The target is single-stranded DNA-binding protein from Nitrospira sp.

Target sequence: MTKSNNFNHCLFEGFVTHLPEYYPEKGKLLCFSIAVNADHVSDKVDNPMYLDVKVSGISEAQAKALVQGHEVRVIGHLQSKTWKRGDEKSQRYIHLYVPDPMMLTLLAKPKRVTTEPLVDTPSAPELVSA

Starting nanobody, numbered sequentially along the chain: QVQLVESGGGSVQAGGSLRLSCAASGNTSSLFAMGWFRQAPGKEREGVAALSTSGTNTYYADSVKGRFTVSLDNAKNTVYLQMNSLKPEDTALYYCAATDFFPVLGYGNENYYNYWGQGTQVTVSA

The predicted pose of the binder on its target:
């Protein structure tokens, strides 16, 4: 018997939460996180779902167009990764993998268009943006 | 698998400087971040400084900002920690750490790092 492949196809919209990272040597990989409003899951409007996204095969020019705060639509499939710290806790993380860059759509740009960097972005590690 | 080897620890007077190095070997192309953690006697391990392997994002604990600089030489797969203006409270065992998971929300959070070195001692005397 051949093993079955199950359907795994997801569409999300959300806002990029921190500086996107581009890895040309990892198969032209663009990595970022989005905040997805969770109104359909919770009565609390200030409780967004955070989702990590990896887009492979994207050109440097297209990757540079994605900025912190950008609204995006992404279509791909969920992948999980399990790993253990040396104290034997297993941890599982889920991300959206987007193997076709045409499935990343840039929607609304961030409304703050200034010469100053965005210094109060949530939760991302501090980078030279300070 | 990735192996990490720290070096450069030692003793120094307050106000002095040290540079730590951590050489990574093995499947290093899988790494998304590398960084430094420290543990003083009787205290919990804390994040000190880290950076993405792309070089785009860095993390510094508030207690070390302006004094410590983390950098990465991708050609040598080696992360460095330049520690200037050292204080006695910087005395700790310093660990190099790396992850092949993209730690978007946790560069300073040890729970996102799955590769660790053995540690190198830094002692700062008054």

None of these binders has been made or tested, so every structure and binding effect is a prediction.

Q: In CDR1, Phe32 lies against the target's Tyr23, Lys26 and Leu29, and its backbone hydrogen-bonds to Tyr23. What does F32Y do?

A: It is expected to make little difference, so the starting design remains the template. Tyrosine keeps the same neighbours without the backbone bond, suggesting that either ring suits this patch.

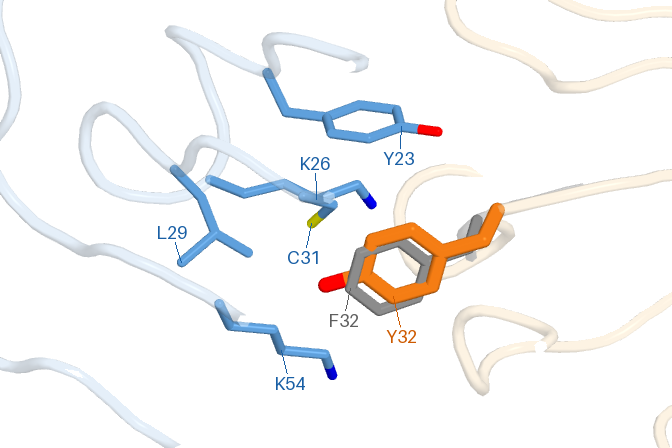
F32Y near the target's Tyr23, Lys26 and Leu29, with the old side chain gray, the new one orange and target residues blue. Only one of the repeated predictions is pictured each time, with dashes for its possible hydrogen bonds; only those that persist from model to model count as bonds in the text.

Q: Asp100 in CDR3 makes a salt bridge and a backbone hydrogen bond with the target's Lys81. How does D100Q fare?

A: No real change is expected, and the template stands. Glutamine finds no lasting partner, but the binder shifts and its Phe101 reaches the target's Trp83. New packing may offset the lost charge pair.

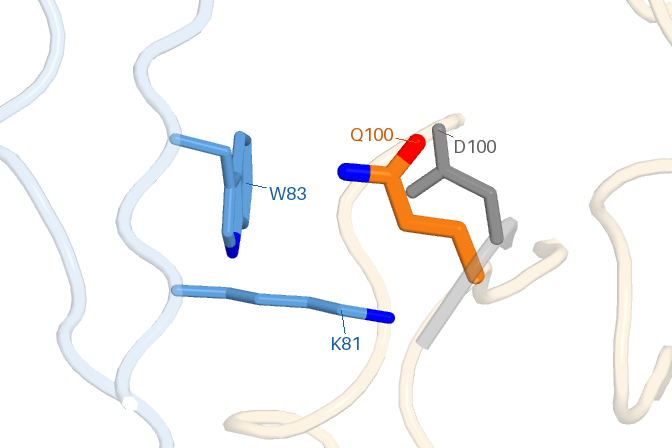
D100Q with the target's Lys81 and Trp83.

Q: A candidate combines F102W and G106Y in CDR3. Phe102 rests on the target's Glu21, Cys31 and Phe32, while Gly106 has no steady contact. What follows?

A: The pair is expected to help and becomes the template. In a shifted pose, Trp102 hydrogen-bonds to the target's Glu21 and covers Tyr23, Cys31, Phe32 and Asp52, while Tyr106 meets the target's Pro125. The larger indole plausibly fills this strand surface better, though neither mutation is tested alone.

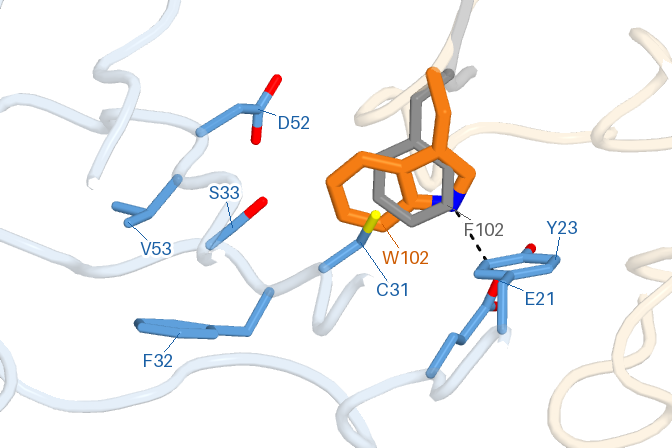
F102W among the target's Glu21, Tyr23, Cys31, Phe32 and Asp52.

Q: Leu105 in CDR3 leans on the target's His18, with a backbone hydrogen bond to Thr121. What about L105R?

A: This mutation is expected to help, and it is carried forward. Arg105 forms a salt bridge with the target's Asp52, and the binder's Trp102 gains the target's Val53 and Lys54 while losing its bond to Glu21. Pairing an acid that leucine cannot satisfy is the likely benefit.

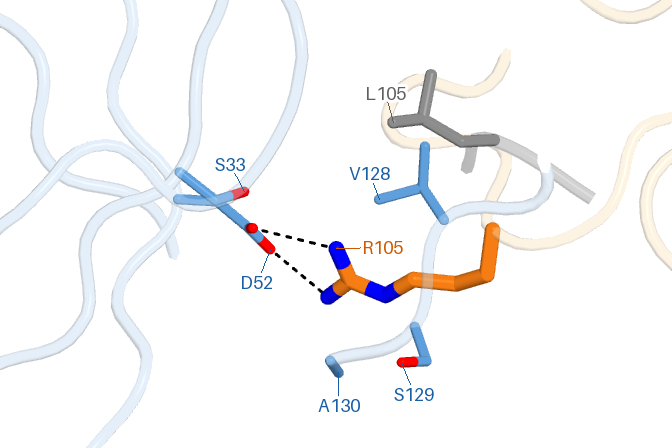
L105R near the target's Ser33 and Asp52, with the old binder laid onto the new pose.

Q: What comes of S52T, T58E and Y112F together? In CDR2, Ser52 grazes the target's Glu21 and Tyr23, and Thr58 grazes Leu118; in CDR3, Tyr112 brushes the target's Trp83 and Arg85.

A: The trio is expected to hurt and is dropped. Thr52 settles against the target's Glu21, but Glu58 and Phe112 make only glancing contacts, and the binder's Asn111 loses its backbone bond to the target's Arg85. No single mutation can be blamed.

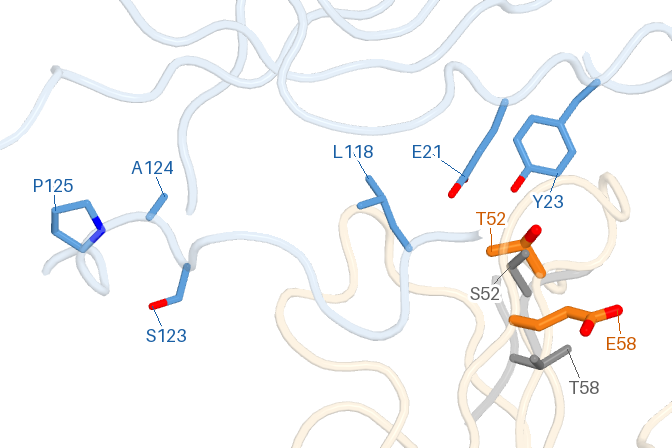
T58E and S52T with the target's Glu21, Tyr23 and Leu118.

Q: Val104 in CDR3 has no steady target contact in the template. How does V104P turn out?

A: Proline is expected to hurt, so valine stays. Pro104 finds no partner either, while the binder's Trp102 trades contact with the target's Val53 for a bond to Glu21. Proline's restricted backbone may distort the loop between Trp102 and Arg105.

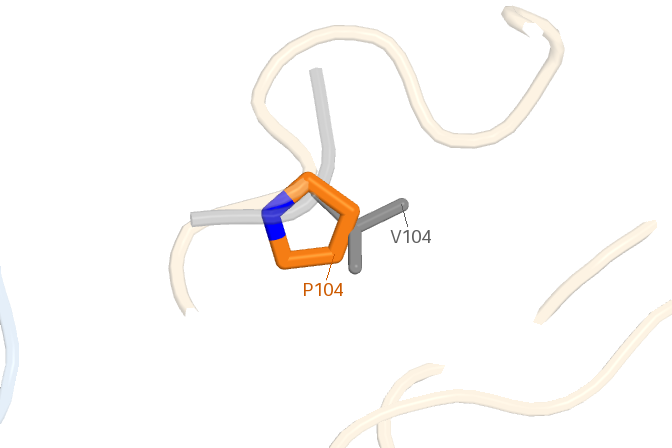
V104P, with no target residue close enough to draw.

Q: Asn111 in CDR3 sits against the target's Arg85 and hydrogen-bonds to it through the backbone. What is the effect of N111G?

A: Predicted binding stays about level, and the template is kept. Gly111 only skims the target's Trp83 and Arg85, so the original contact appears dispensable.

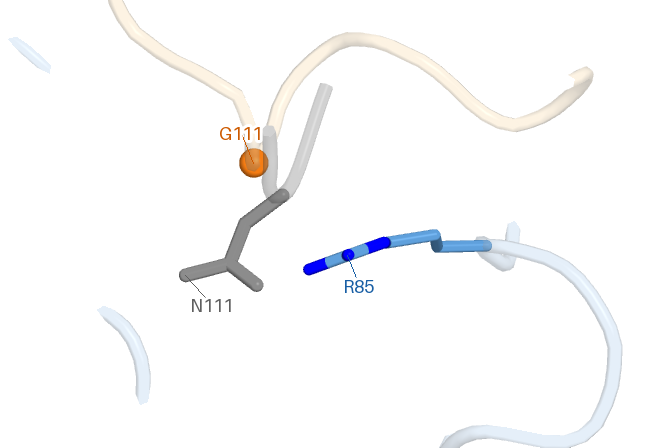
N111G beside the target's Arg85.

Q: Neither Val104 nor Asn109 in CDR3 holds a steady target contact. What happens with V104P plus N109R?

A: Together they are expected to hurt, and neither is adopted. Pro104 just reaches the target's Glu21, and Arg109 its Ser123. The binder's Trp102 again leaves the target's Val53, echoing proline alone.

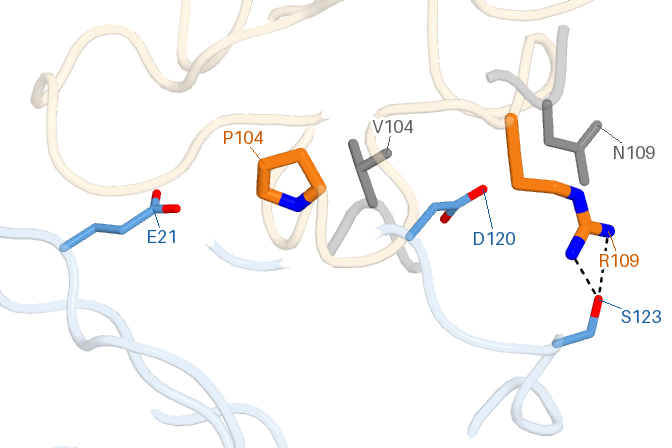
N109R and V104P with the target's Glu21, Asp120 and Ser123.

Q: And N109R by itself, replacing that unengaged asparagine?

A: The expected effect is neutral, leaving the template unchanged. Arg109 forms a salt bridge with Glu126 in the target's C-terminal tail, which may be too mobile to reward it. This points to proline as the liability in the previous candidate.

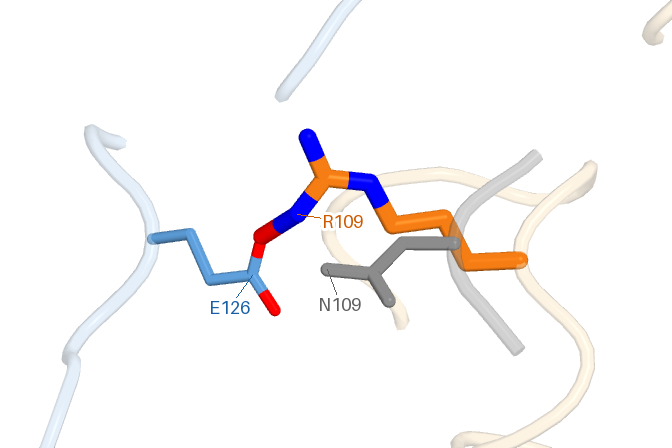
N109R with the target's Glu126.

Q: Ser54 in CDR2 nestles against the target's Glu21 and Tyr23. What does S54T bring?

A: It is expected to hurt badly and is set aside. Thr54 hydrogen-bonds to the target's Glu21 and still touches Tyr23, so the contacts do not explain the loss. The extra methyl may be awkward in this pose.

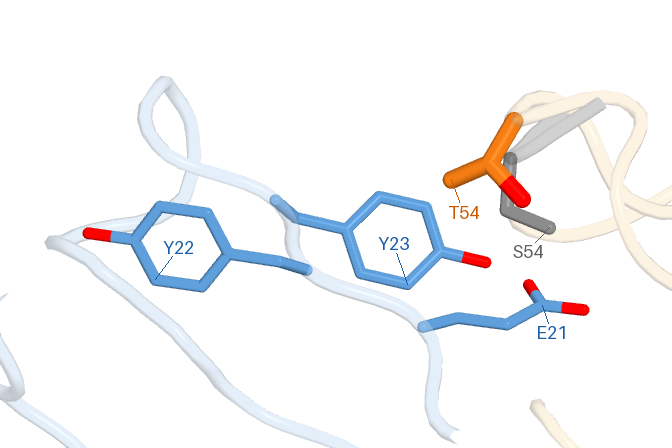
S54T beside the target's Glu21, Tyr22 and Tyr23.

Q: In CDR3, Phe101 lies against the target's Trp83 and Tyr93, and Tyr113 brushes Trp83. Where do F101T and Y113M lead?

A: This candidate is expected to hurt greatly, so both rings stay. Thr101 keeps the same neighbours and Met113 skims the target's Trp83 and Arg85, while the binder's Asp100 loses a hydrogen bond to Trp83. Threonine probably covers the aromatic patch poorly, although either mutation could contribute.

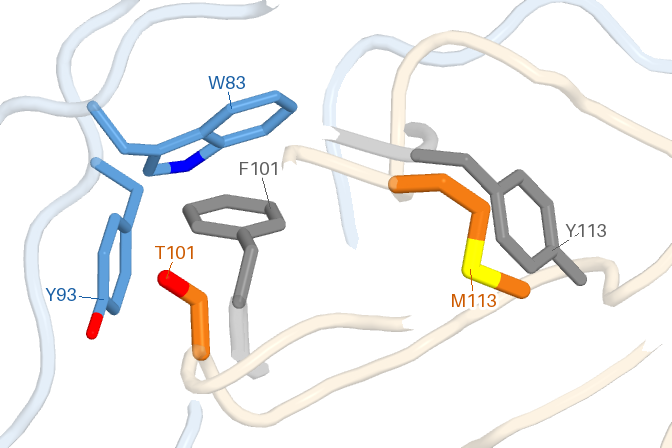
F101T and Y113M with the target's Trp83 and Tyr93.

Q: Thr56 in CDR2 touches the target's Leu19, and Phe101 its Trp83 and Tyr93. How do T56I and F101I compare with the template?

A: They are expected to hurt and are not kept. The binder shifts, placing Ile56 on the target's Glu21 and Ile101 on its Lys81, Trp83 and Tyr93. Losing a flat ring or putting a hydrophobic group beside an acid could each be costly.

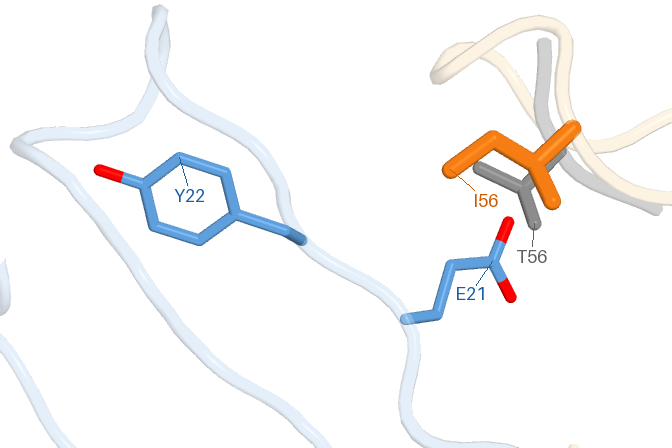
T56I near the target's Glu21 and Tyr22, with the old binder laid onto the new pose.

Q: Arg105 holds the salt bridge to the target's Asp52. What is the outcome of R105S?

A: Serine is expected to hurt severely, and arginine remains. Ser105 merely grazes the target's Thr121 and Glu126, and the binder's Trp102 loses the target's Val53 and Lys54. With leucine also inferior, a long, positive side chain seems to be what this position needs.

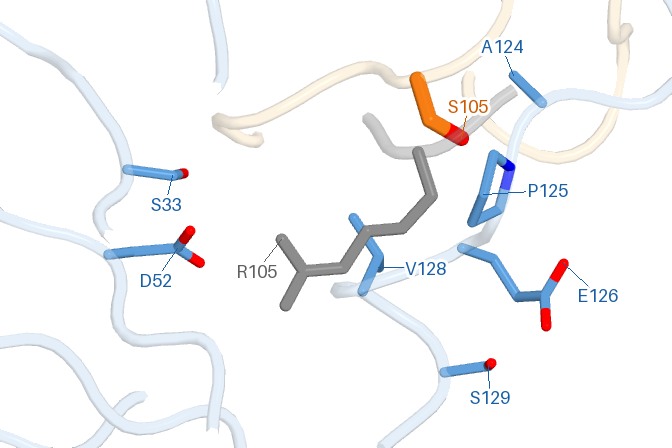
R105S with the target's Ser33, Asp52 and Glu126.

Q: Tyr59 in CDR2 makes no steady contact with the target. What does Y59R do?

A: The swap is expected to hurt, and the template holds. Arg59 scarcely reaches the target's Val119. The contacts offer no clear reason, though tyrosine may support the nanobody's own structure.

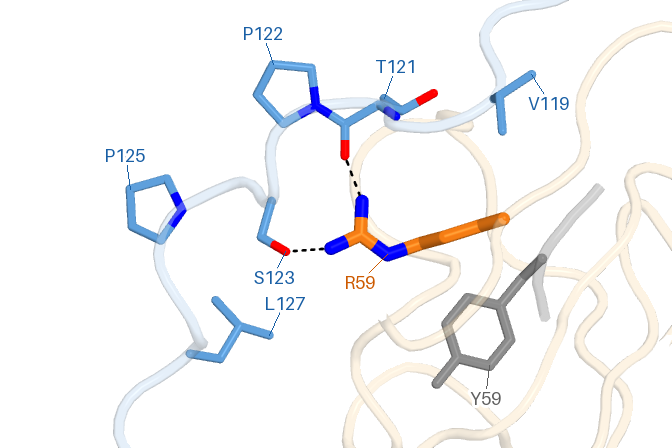
Y59R near the target's Val119, Thr121 and Pro122.

Q: Leu31 in CDR1 hydrogen-bonds through its backbone to the target's Lys26, and Thr56 touches the target's Leu19. What about L31R with T56F?

A: The combination is expected to hurt a great deal and is discarded. Both contacts survive, leaving the cause unclear. Arginine may bring unwelcome charge near the target's Lys26, or phenylalanine may be too bulky.

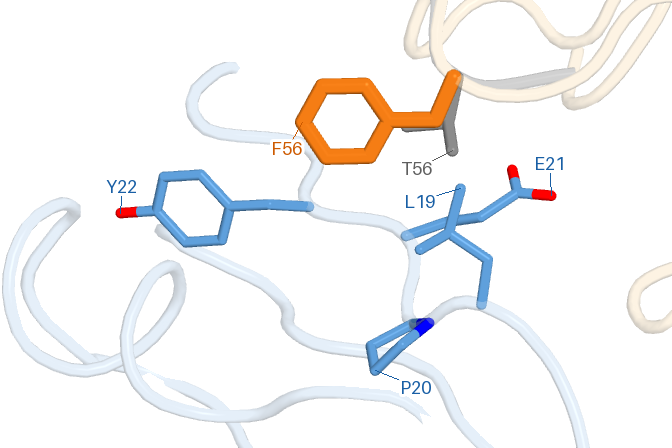
T56F beside the target's Leu19, Pro20 and Glu21.

Q: Thr58 grazes the target's Leu118, and Pro103 in CDR3 rests on the target's Asp52. How do T58Y and P103H fare?

A: They are expected to hurt, so the template stays. The pose moves, with Tyr58 on the target's Pro117 and His103 hydrogen-bonding to its Asp52 and touching Tyr93. Histidine might crowd the acid that the binder's Arg105 uses, but its effect is not isolated.

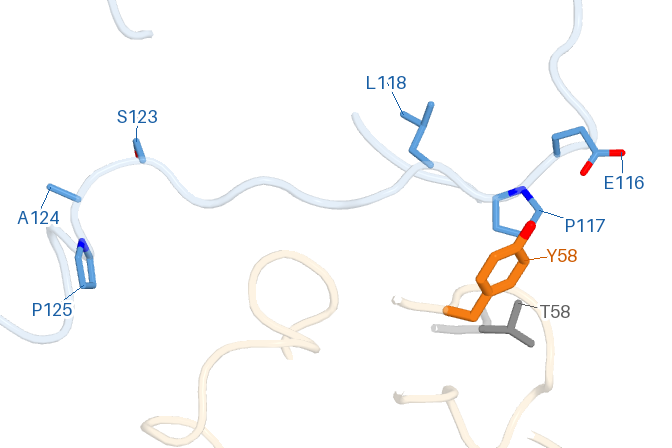
T58Y near the target's Glu116, Pro117 and Leu118.

Q: A candidate carries P103G, Y112F and N114Q in CDR3. Pro103 rests on the target's Asp52, Tyr112 brushes its Trp83 and Arg85, and Asn114 lies against its Trp83. What results?

A: The set is expected to help and becomes the template. The binder shifts: Gly103 hardly touches the target's Asp52, Phe112 settles on its Tyr93, and Gln114 keeps Trp83. A more flexible loop may seat the rings better, but the credit belongs to the set, especially as Y112F also appears in a losing candidate.

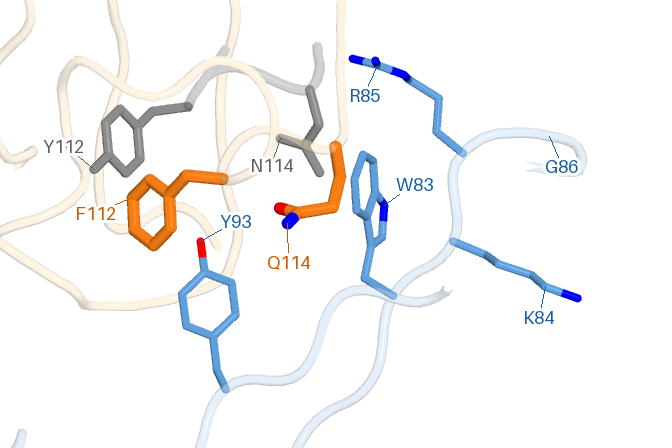
N114Q and Y112F with the target's Trp83, Arg85 and Tyr93.

Q: In this template, Ser54 lies against the target's Glu21 and Tyr23, Asn109 has no steady partner, and Asn111 touches the target's Gln91. What do S54T, N109R and N111G do?

A: They are expected to neither help nor hurt much, and are not adopted. Thr54 hydrogen-bonds to the target's Glu21, Arg109 bonds to the backbone of its Ala124, and Gly111 makes only faint contacts. The earlier S54T penalty apparently depends on the template or the accompanying mutations.

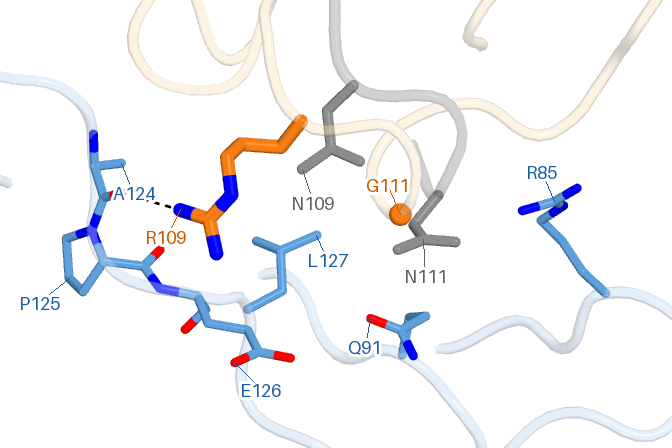
N111G and N109R near the target's Gln91, Ala124 and Leu127.

The best design carries F102W, P103G, L105R, G106Y, Y112F and N114Q, and is predicted to bind far better than the start, with a confidently modelled interface.

Final sequence: QVQLVESGGGSVQAGGSLRLSCAASGNTSSLFAMGWFRQAPGKEREGVAALSTSGTNTYYADSVKGRFTVSLDNAKNTVYLQMNSLKPEDTALYYCAATDFWGVRYYGNENFYQYWGQGTQVTVSA

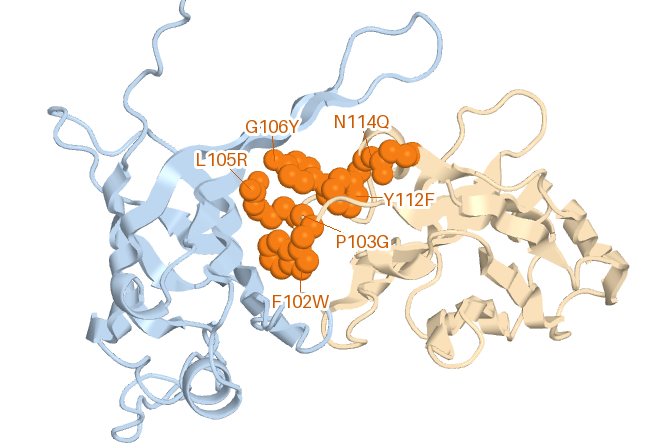
The final complex, with the target pale blue, the binder pale orange and changed side chains as orange spheres.

For this target, the predictions favor a CDR3 that combines aromatic coverage with a well-placed positive charge. The clearest preference is the binder's Arg105, paired with the target's Asp52 and also contacting Ser33 and Tyr50. Beside it, the binder's Trp102 spans the target's Glu21, Tyr23, Cys31 and Phe32. The patch around the target's Trp83 and Tyr93 appears to suit rings, supplied by the binder's Phe101, Tyr106 and Phe112, with Gln114 alongside.

In CDR2, the favored residues are the small, polar Ser52, Ser54, Thr56 and Asn57, gathered around the target's Glu21. CDR1 offers backbone hydrogen bonds to the target's Lys26 and accepts either phenylalanine or tyrosine at binder position 32.

The predictions argue against Pro104, Ser105 and Arg59 in the binder and, depending on context, Thr54. Candidates that remove the ring at 101 or enlarge position 56 also lose, though always with another mutation present. New contacts with the target's tail bring no benefit that can be isolated.